# A nanobody against a Bacillaceae Rieske protein

Our target is a Rieske 2Fe-2S domain-containing protein from Bacillaceae. The site we examine is a patch of strands and loops.

Here is the target: MNEMGGKLMEKHVLCDKEKLEIGDKEIFQVGRISIVLIRTEDGFHAMRNVCPHQGGPLGKGALQGAALPSDVGEYCYDKKRDVLYCPWHHWDFDVKNGCSIRNPESVKVKTYKVSVEEESVVLYK

And here is the starting nanobody: QVQLVESGGGLVQPGRSLRLSCAASGYIESDSVMAWYRQAPGKQRELVASIYLNGFAYYADSVKGRFTISRDNGKNTVYLQMNSLKPEDTAVYYCNVMGSDYWGQGTQVTVSS

Backbone model:
């Protein structure tokens, strides 16, 4: 049993770190919880795989602002947000903290700590 | 393990009210969103309302203004107050921890004259 910040956490190995390229995401079932794992230039991020709007599967949505460089005219302002769009009604969530872009004070998707350990992506919950 | 048990369903006439309860036992992760879903015969299960630990709630358009979700964190219970019921609200209503496979067995609501 792993501890983090005084809270006991379970460790779950999801996959080999090379399974996902930057810009990829994949849905995992971790126990009874559905989770989407996302790889960006900043590393790996994990969110509960549900849009709180109408229950849509966030992991089936589009990832925008994935940090792949453009070949043409890249500007450096505001390129740092990776956002996952719900496929049903385009609600959008910051992948790092789970907050809704449109209503960050009130709407949030639960996120989970992930790290790369011994070449595997590991989730703590 | 989490167990969810719904109650409060029944047969009512249009325009009447019902209050559903969902009693949860076991550990639910902090910041989990609790939800009511419903499924009418031959239709897909749909979200009715959801509620955060802090009380913020979201509603499907079809029930907005008529239904109210609430939670009592001390009793680990979620409620759905259903006012101005219509025949279209007839369904089995399920409680769920959103994004999980934790579901109750459901409670039948039938709105019929």
């Amino acid at each position: 049993m792993n501890e983090m910040g005084g809270k006991l956490m379970e460790k779950h190995v999801l996959c080999d770190k090379e399974k996902l390229e930057i810009g990829d995401k994949e849905i995992f079932q971790v126990g009874r919880i559905s989770i989407v794992l996302i790889r960006t230039e900043d590393g790996f991020h994990a969110m509960r795989n549900v849009c709180p709007h109408q229950g849509g599967p966030l992991g089936k949505g589009a990832l925008q602002g994935a940090a792949l460089p453009s070949d043409v005219g890249e500007y450096c302002y505001d390129k740092k947000r990776d956002v996952l769009y719900c496929p049903w009604h385009h609600w959008d969530f910051d992948v790092k903290n789970g907050c809704s872009i449109r209503n960050p004070e009130s709407v949030k998707v639960k996120t989970y700590k992930v790290s790369v350990e011994e070449e595997s992506v590991v989730l703590y919950k | 393990q989490v167990q969810l048990v719904e109650s409060g369903g029944g047969l009512v006439q249009p325009g009447r009210s019902l209050r559903l309860s969902c009693a949860a036992s076991g550990y639910i992760e902090s910041d989990s969103v609790m939800a009511w879903y419903r499924q009418a015969p031959g239709k897909q299960r749909e979200l009715v309302a959801s509620i955060y630990l802090n009380g913020f709630a979201y509603y499907a358009d079809s029930v907005k203004g008529r239904f109210t979700i609430s939670r009592d964190n001390g009793k680990n219970t979620v409620y759905l107050q259903m006012n101005s019921l219509k025949p279209e609200d007839t369904a089995v209503y399920y409680c769920n921890v959103m994004g999980s496979d934790y579901w109750g067995q459901g409670t039948q609501v039938t709105v019929s004259s």

Numbering is sequential along each chain, with no antibody scheme. All structures and outcomes are model predictions, and experiments might disagree. Each step alters the best design so far, which we call the reference.

## Across the three CDR loops

We begin in CDR1. Taken as a pair, p.Glu29Asp and p.Ser30Asp appear neutral for predicted binding. Neither this variant nor the start can be placed reliably on the target, so we keep the start.

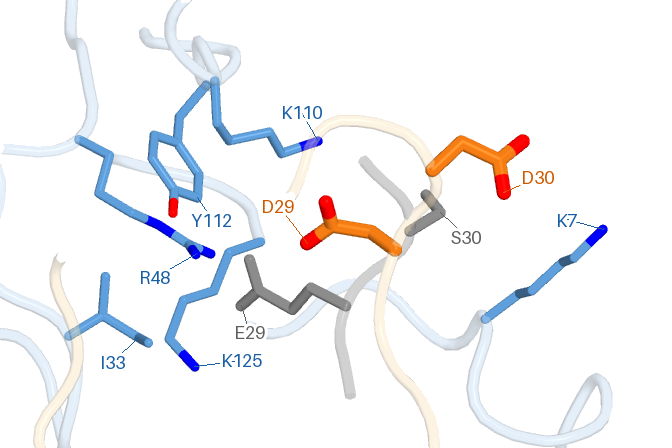
The p.Glu29Asp and p.Ser30Asp swaps near target Arg48, Lys110 and Tyr112, with old side chains gray, new ones orange and target residues blue. The close-ups each come from a single predicted structure, whose polar contacts are dashed; the text follows the consensus of the predictions, so the two can differ.

We evaluate p.Glu29Val with p.Tyr52Ser in CDR2. This binder is predicted to bind more weakly than the reference. It gives up a charge and a ring, but we have no dependable contacts to interpret.

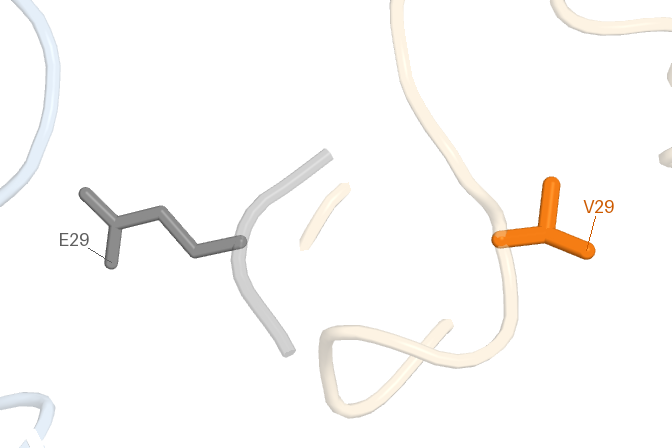
The p.Glu29Val swap, old binder laid onto the new pose, with no target residue near enough to draw.

For the p.Asp101Leu variant in CDR3, the modelled interface binds worse. An acid becomes hydrophobic, and the placement remains uncertain.

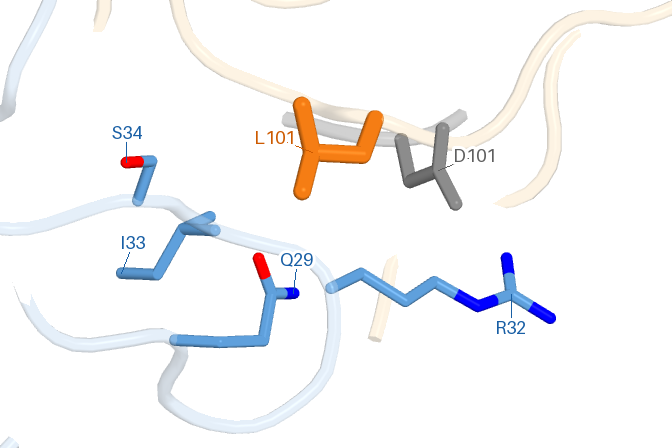
The p.Asp101Leu swap near target Arg32, Ile33 and Ser34.

Taken on its own, p.Phe56Asp in CDR2 appears to disfavor predicted binding. This is the opposite exchange, hydrophobic to acidic, and again no reliable pose explains it.

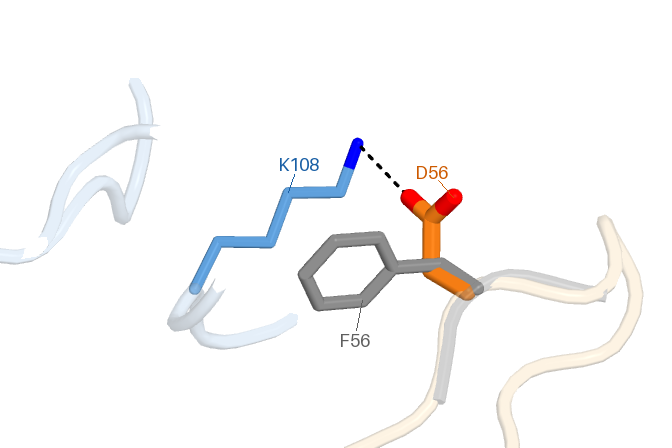
The p.Phe56Asp swap near target Lys108, old binder laid onto the new pose.

We evaluate p.Glu29Leu in CDR1 with p.Val97Tyr in CDR3. Predicted binding is weaker. Both remove or add a distinctive side chain, an acid lost and a ring gained, but the pose is too doubtful to blame either.

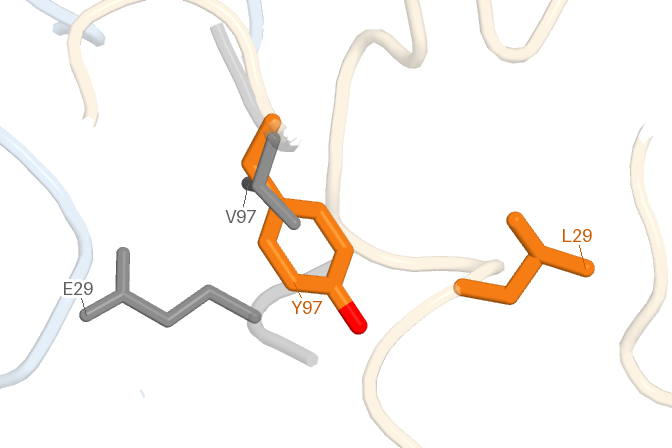
The p.Glu29Leu and p.Val97Tyr swaps, old binder laid onto the new pose, with no target residue near enough to draw.

For p.Met98Phe in CDR3, the computed interface binds worse. A flexible chain becomes a rigid ring, with no trustworthy contacts before or after.

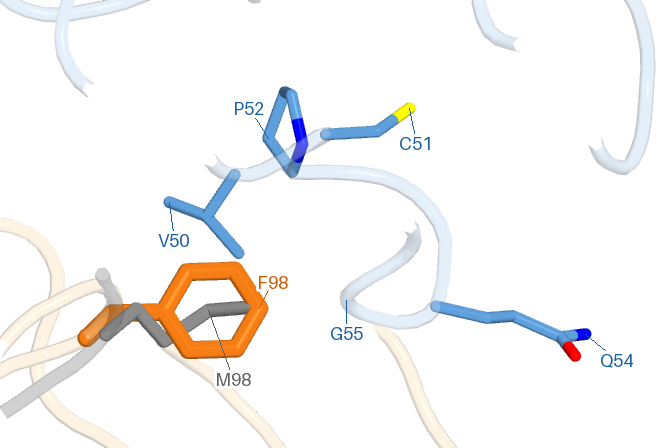
The p.Met98Phe swap near target Val50, Cys51 and Pro52.

## CDR1 and CDR2

Taken on its own, p.Asp31Glu in CDR1 appears to favor predicted binding, and it becomes our reference. The nanobody now has a credible pose, in which its Glu31 forms a salt bridge with target Lys108. Notice that the charge is unchanged. Glutamate is one methylene longer, so the likely benefit is reach.

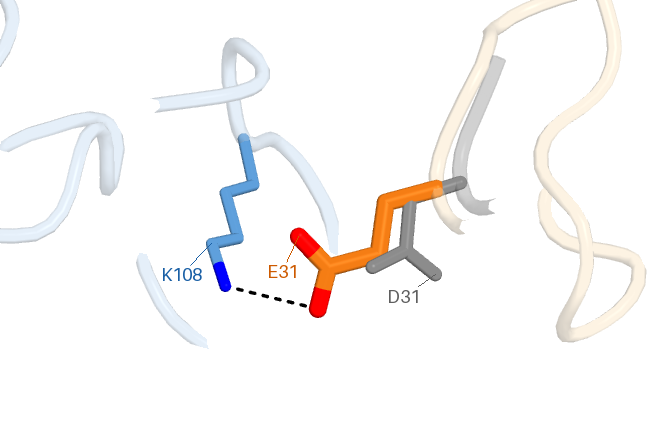
The p.Asp31Glu swap beside target Lys108.

We evaluate p.Ser30Tyr with p.Tyr52Arg. This binder is predicted to bind far more weakly, and its pose becomes unreliable. In the reference, binder Ser30 hydrogen-bonds through its backbone to target Lys110, while binder Tyr52 rests against target Val107 and Lys108. Arginine might be repelled by that lysine, or the new tyrosine might crowd CDR1.

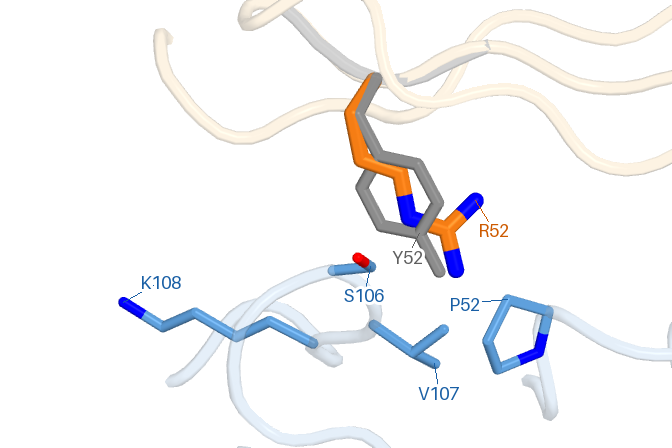
The p.Tyr52Arg swap near target Val107 and Lys108, variant laid onto the earlier design's pose.

## CDR3 and its neighbouring loops

For p.Asp101Leu, now in the Glu31 background, the modelled interface binds far worse. Binder Asp101 holds target Arg32 through a salt bridge, packing and backbone hydrogen bonds. Leucine cannot make the bridge, and this design seems to depend on it, since no clear pose survives.

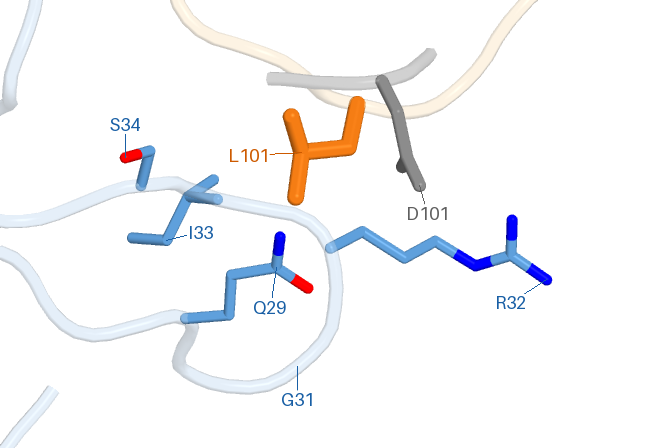
The p.Asp101Leu swap near target Arg32 and Ile33.

Taken together, p.Tyr27Gln in CDR1 and p.Val97Asp in CDR3 appear neutral for predicted binding, so the reference stays. Binder Val97 only grazes target Arg48, whereas aspartate forms a salt bridge with it. However, binder Ser32 loses its hydrogen bond to that arginine, and position 27 loses its packing on target Lys7. The gain and losses may cancel.

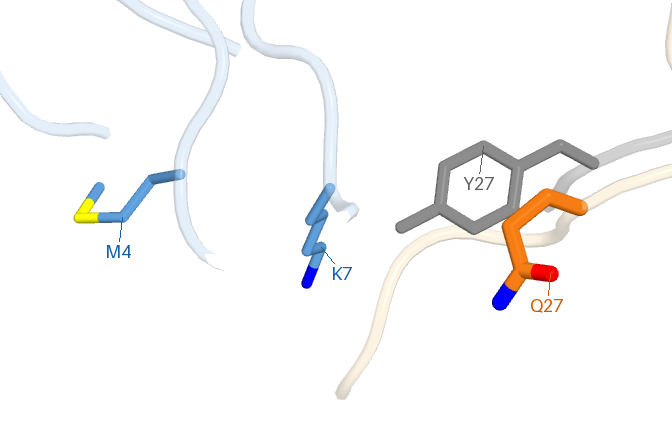
The p.Tyr27Gln swap near target Met4 and Lys7.

We evaluate p.Tyr27Ser with p.Phe56Thr. Predicted binding is far weaker, with no settled pose. Two binder rings disappear, Tyr27 from target Lys7 and Phe56 from target Ser106 and Val107. Because the previous step tolerates losing Tyr27, I suspect position 56, although the swaps are not separated.

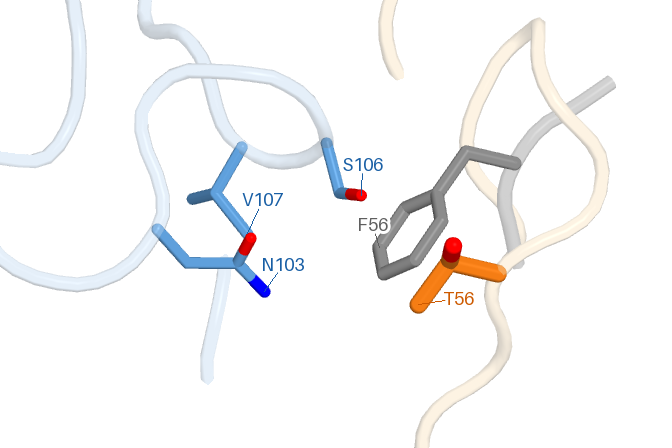
The p.Phe56Thr swap near target Asn103, Ser106 and Val107.

For the variant with p.Ser32Lys in CDR1 and p.Tyr52Val, the computed interface binds far worse and cannot be placed with confidence. Binder Ser32 hydrogen-bonds to target Arg48, so lysine would bring like charges together. Valine may also be too short to cover target Val107 and Lys108.

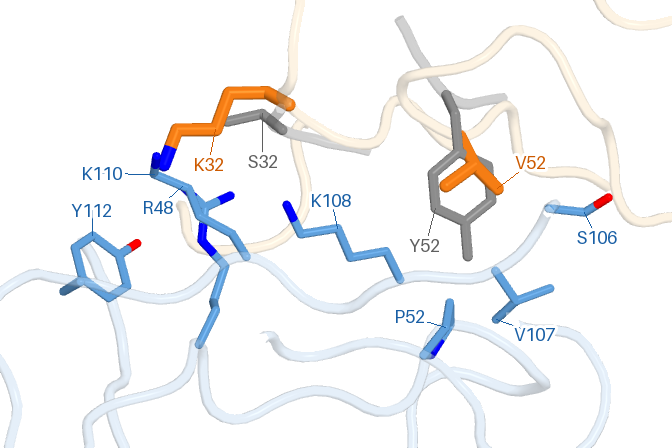
The p.Tyr52Val and p.Ser32Lys swaps near target Arg48, Val107 and Lys108, variant laid onto the earlier design's pose.

Taken as a pair, p.Ser30Ala and p.Tyr52Asn appear to disfavor predicted binding, and the pose is again uncertain. Alanine could in principle keep the backbone bond to target Lys110. Polar asparagine seems the likelier problem, as a poor substitute for a ring against target Val107.

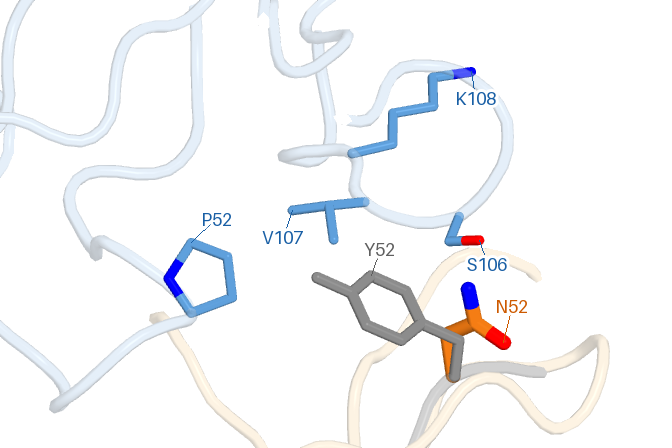
The p.Tyr52Asn swap near target Val107 and Lys108, variant laid onto the earlier design's pose.

We evaluate p.Asp101Glu with p.Tyr102Pro in CDR3. This binder is expected to bind far more weakly, and it loses its defined placement. Both original residues contact target Arg32. Glutamate keeps the charge, but proline removes an aromatic ring and may distort the backbone beside position 101.

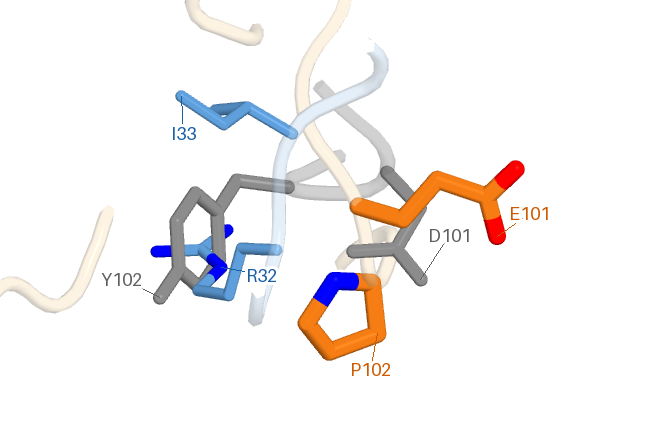
The p.Asp101Glu and p.Tyr102Pro swaps near target Arg32 and Ile33.

## CDR2 and CDR3

For the variant with p.Tyr58Phe in CDR2 and p.Ser100Thr in CDR3, the modelled interface binds far better, and both swaps enter the reference. Binder Tyr58 hydrogen-bonds to target His53 and packs against it and target Trp91. Phenylalanine gives up that bond, keeps the packing, and adds target Pro52 and Val107. Perhaps the ring sits more snugly without its hydroxyl.

Meanwhile, binder Ser100 merely brushes target Arg32 and Ile33, while threonine, with its extra methyl, lies against target Arg48. Two hydrogen bonds also appear, from binder Ser50 to the backbone of target Pro52, and from the backbone of binder Tyr59 to target Gln54. We cannot divide the credit between the swaps.

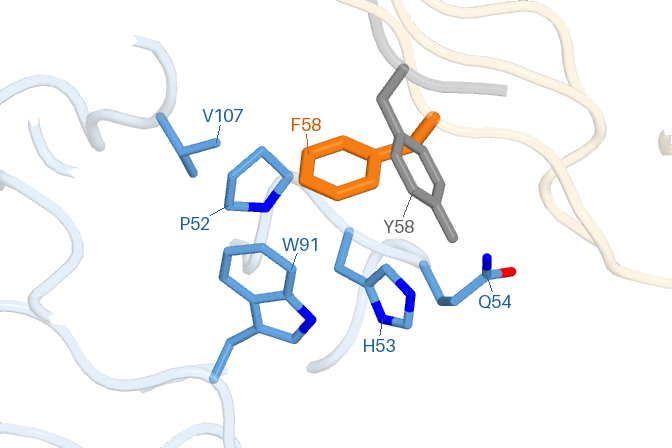
The p.Tyr58Phe swap near target Pro52, His53, Trp91 and Val107.

Taken together, p.Tyr52Leu and p.Asp101Leu appear to favor predicted binding by a large margin, and both are carried forward. Binder Leu52 keeps the packing on target Val107 and Lys108, but loses the tyrosine's contact with target Pro52 and its hydrogen bond to the Lys108 backbone. Binder Val33 now meets that proline, and binder Asn54 bonds to the backbone of target Ser106, suggesting that the loops settle closer.

Binder Leu101 loses the salt bridge and one hydrogen bond to target Arg32, but retains packing and the bond between the two backbones. Recall that this swap, alone, twice lowers predicted binding. Perhaps the improved CDR2 contacts make the bridge dispensable, or Leu52 outweighs its loss. This step cannot tell us which.

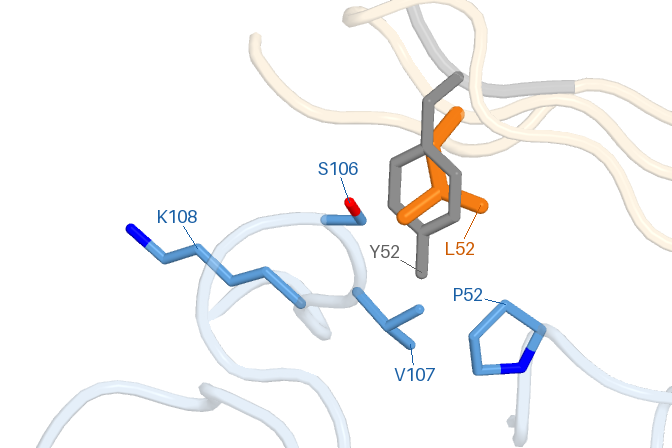
The p.Tyr52Leu swap near target Pro52, Val107 and Lys108.

We evaluate p.Met98Val in CDR3. This binder is predicted to bind far more weakly, and its pose is no longer dependable. Binder Met98 lies across target Val50 and Pro52, with its backbone bonded to target Arg48. Short, branched valine probably cannot reach as far. Since phenylalanine also fares worse in the starting design, shape seems to matter beyond hydrophobicity.

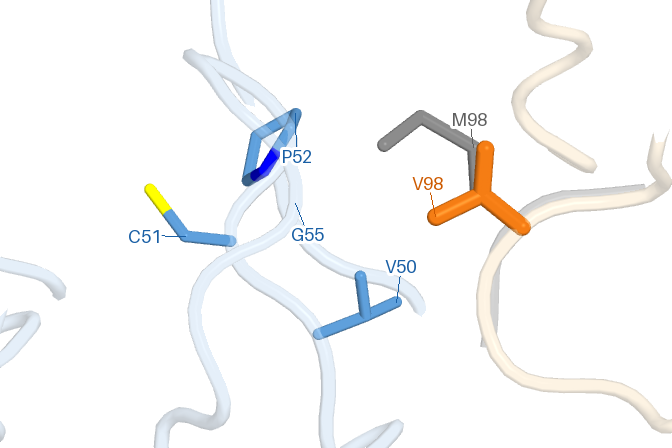
The p.Met98Val swap near target Val50, Cys51 and Pro52.

## The whole interface

The best design carries p.Asp31Glu, p.Tyr52Leu, p.Tyr58Phe, p.Ser100Thr and p.Asp101Leu. It has a confidently modelled interface and is predicted to bind far better than the start.

Here is its sequence: QVQLVESGGGLVQPGRSLRLSCAASGYIESESVMAWYRQAPGKQRELVASILLNGFAFYADSVKGRFTISRDNGKNTVYLQMNSLKPEDTAVYYCNVMGTLYWGQGTQVTVSS

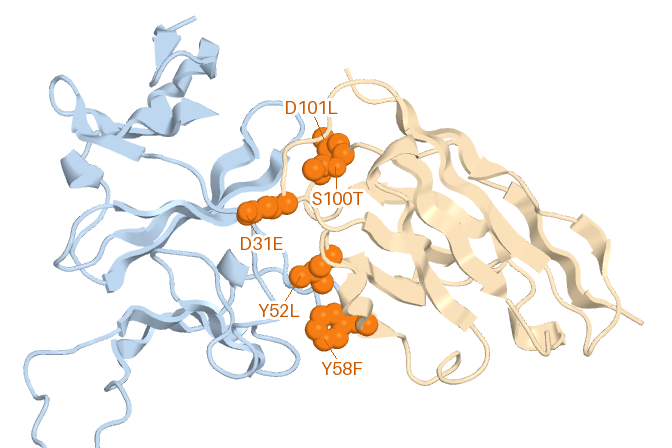
The whole final complex, target pale blue and binder pale orange, with side chains that differ from the start as orange spheres.

So what does this target want? The predictions favor acidic and small polar CDR1 residues facing its positive charges. Binder Glu31 reaches target Lys108, binder Glu29 bridges target Arg48 and Lys125, and binder Ser32 hydrogen-bonds to that same arginine.

They favor well-fitted hydrophobic side chains around target Pro52 and Val107: the binder's Leu52, Phe56 and Phe58, together with its long, flexible Met98. Along CDR3, binder Gly99 and Leu101 pair backbones with target Ser34 and Arg32, binder Thr100 packs on target Ile33 and Arg48, and binder Tyr102 rests on target Arg32.

The predictions argue against branching or a ring at binder position 98, and against removing the acid at 101 without support elsewhere. More tentatively, since the evidence comes mostly from paired swaps, they suggest avoiding positive charge at 32 or 52, small or polar replacements at 52 or 56, and proline at 102.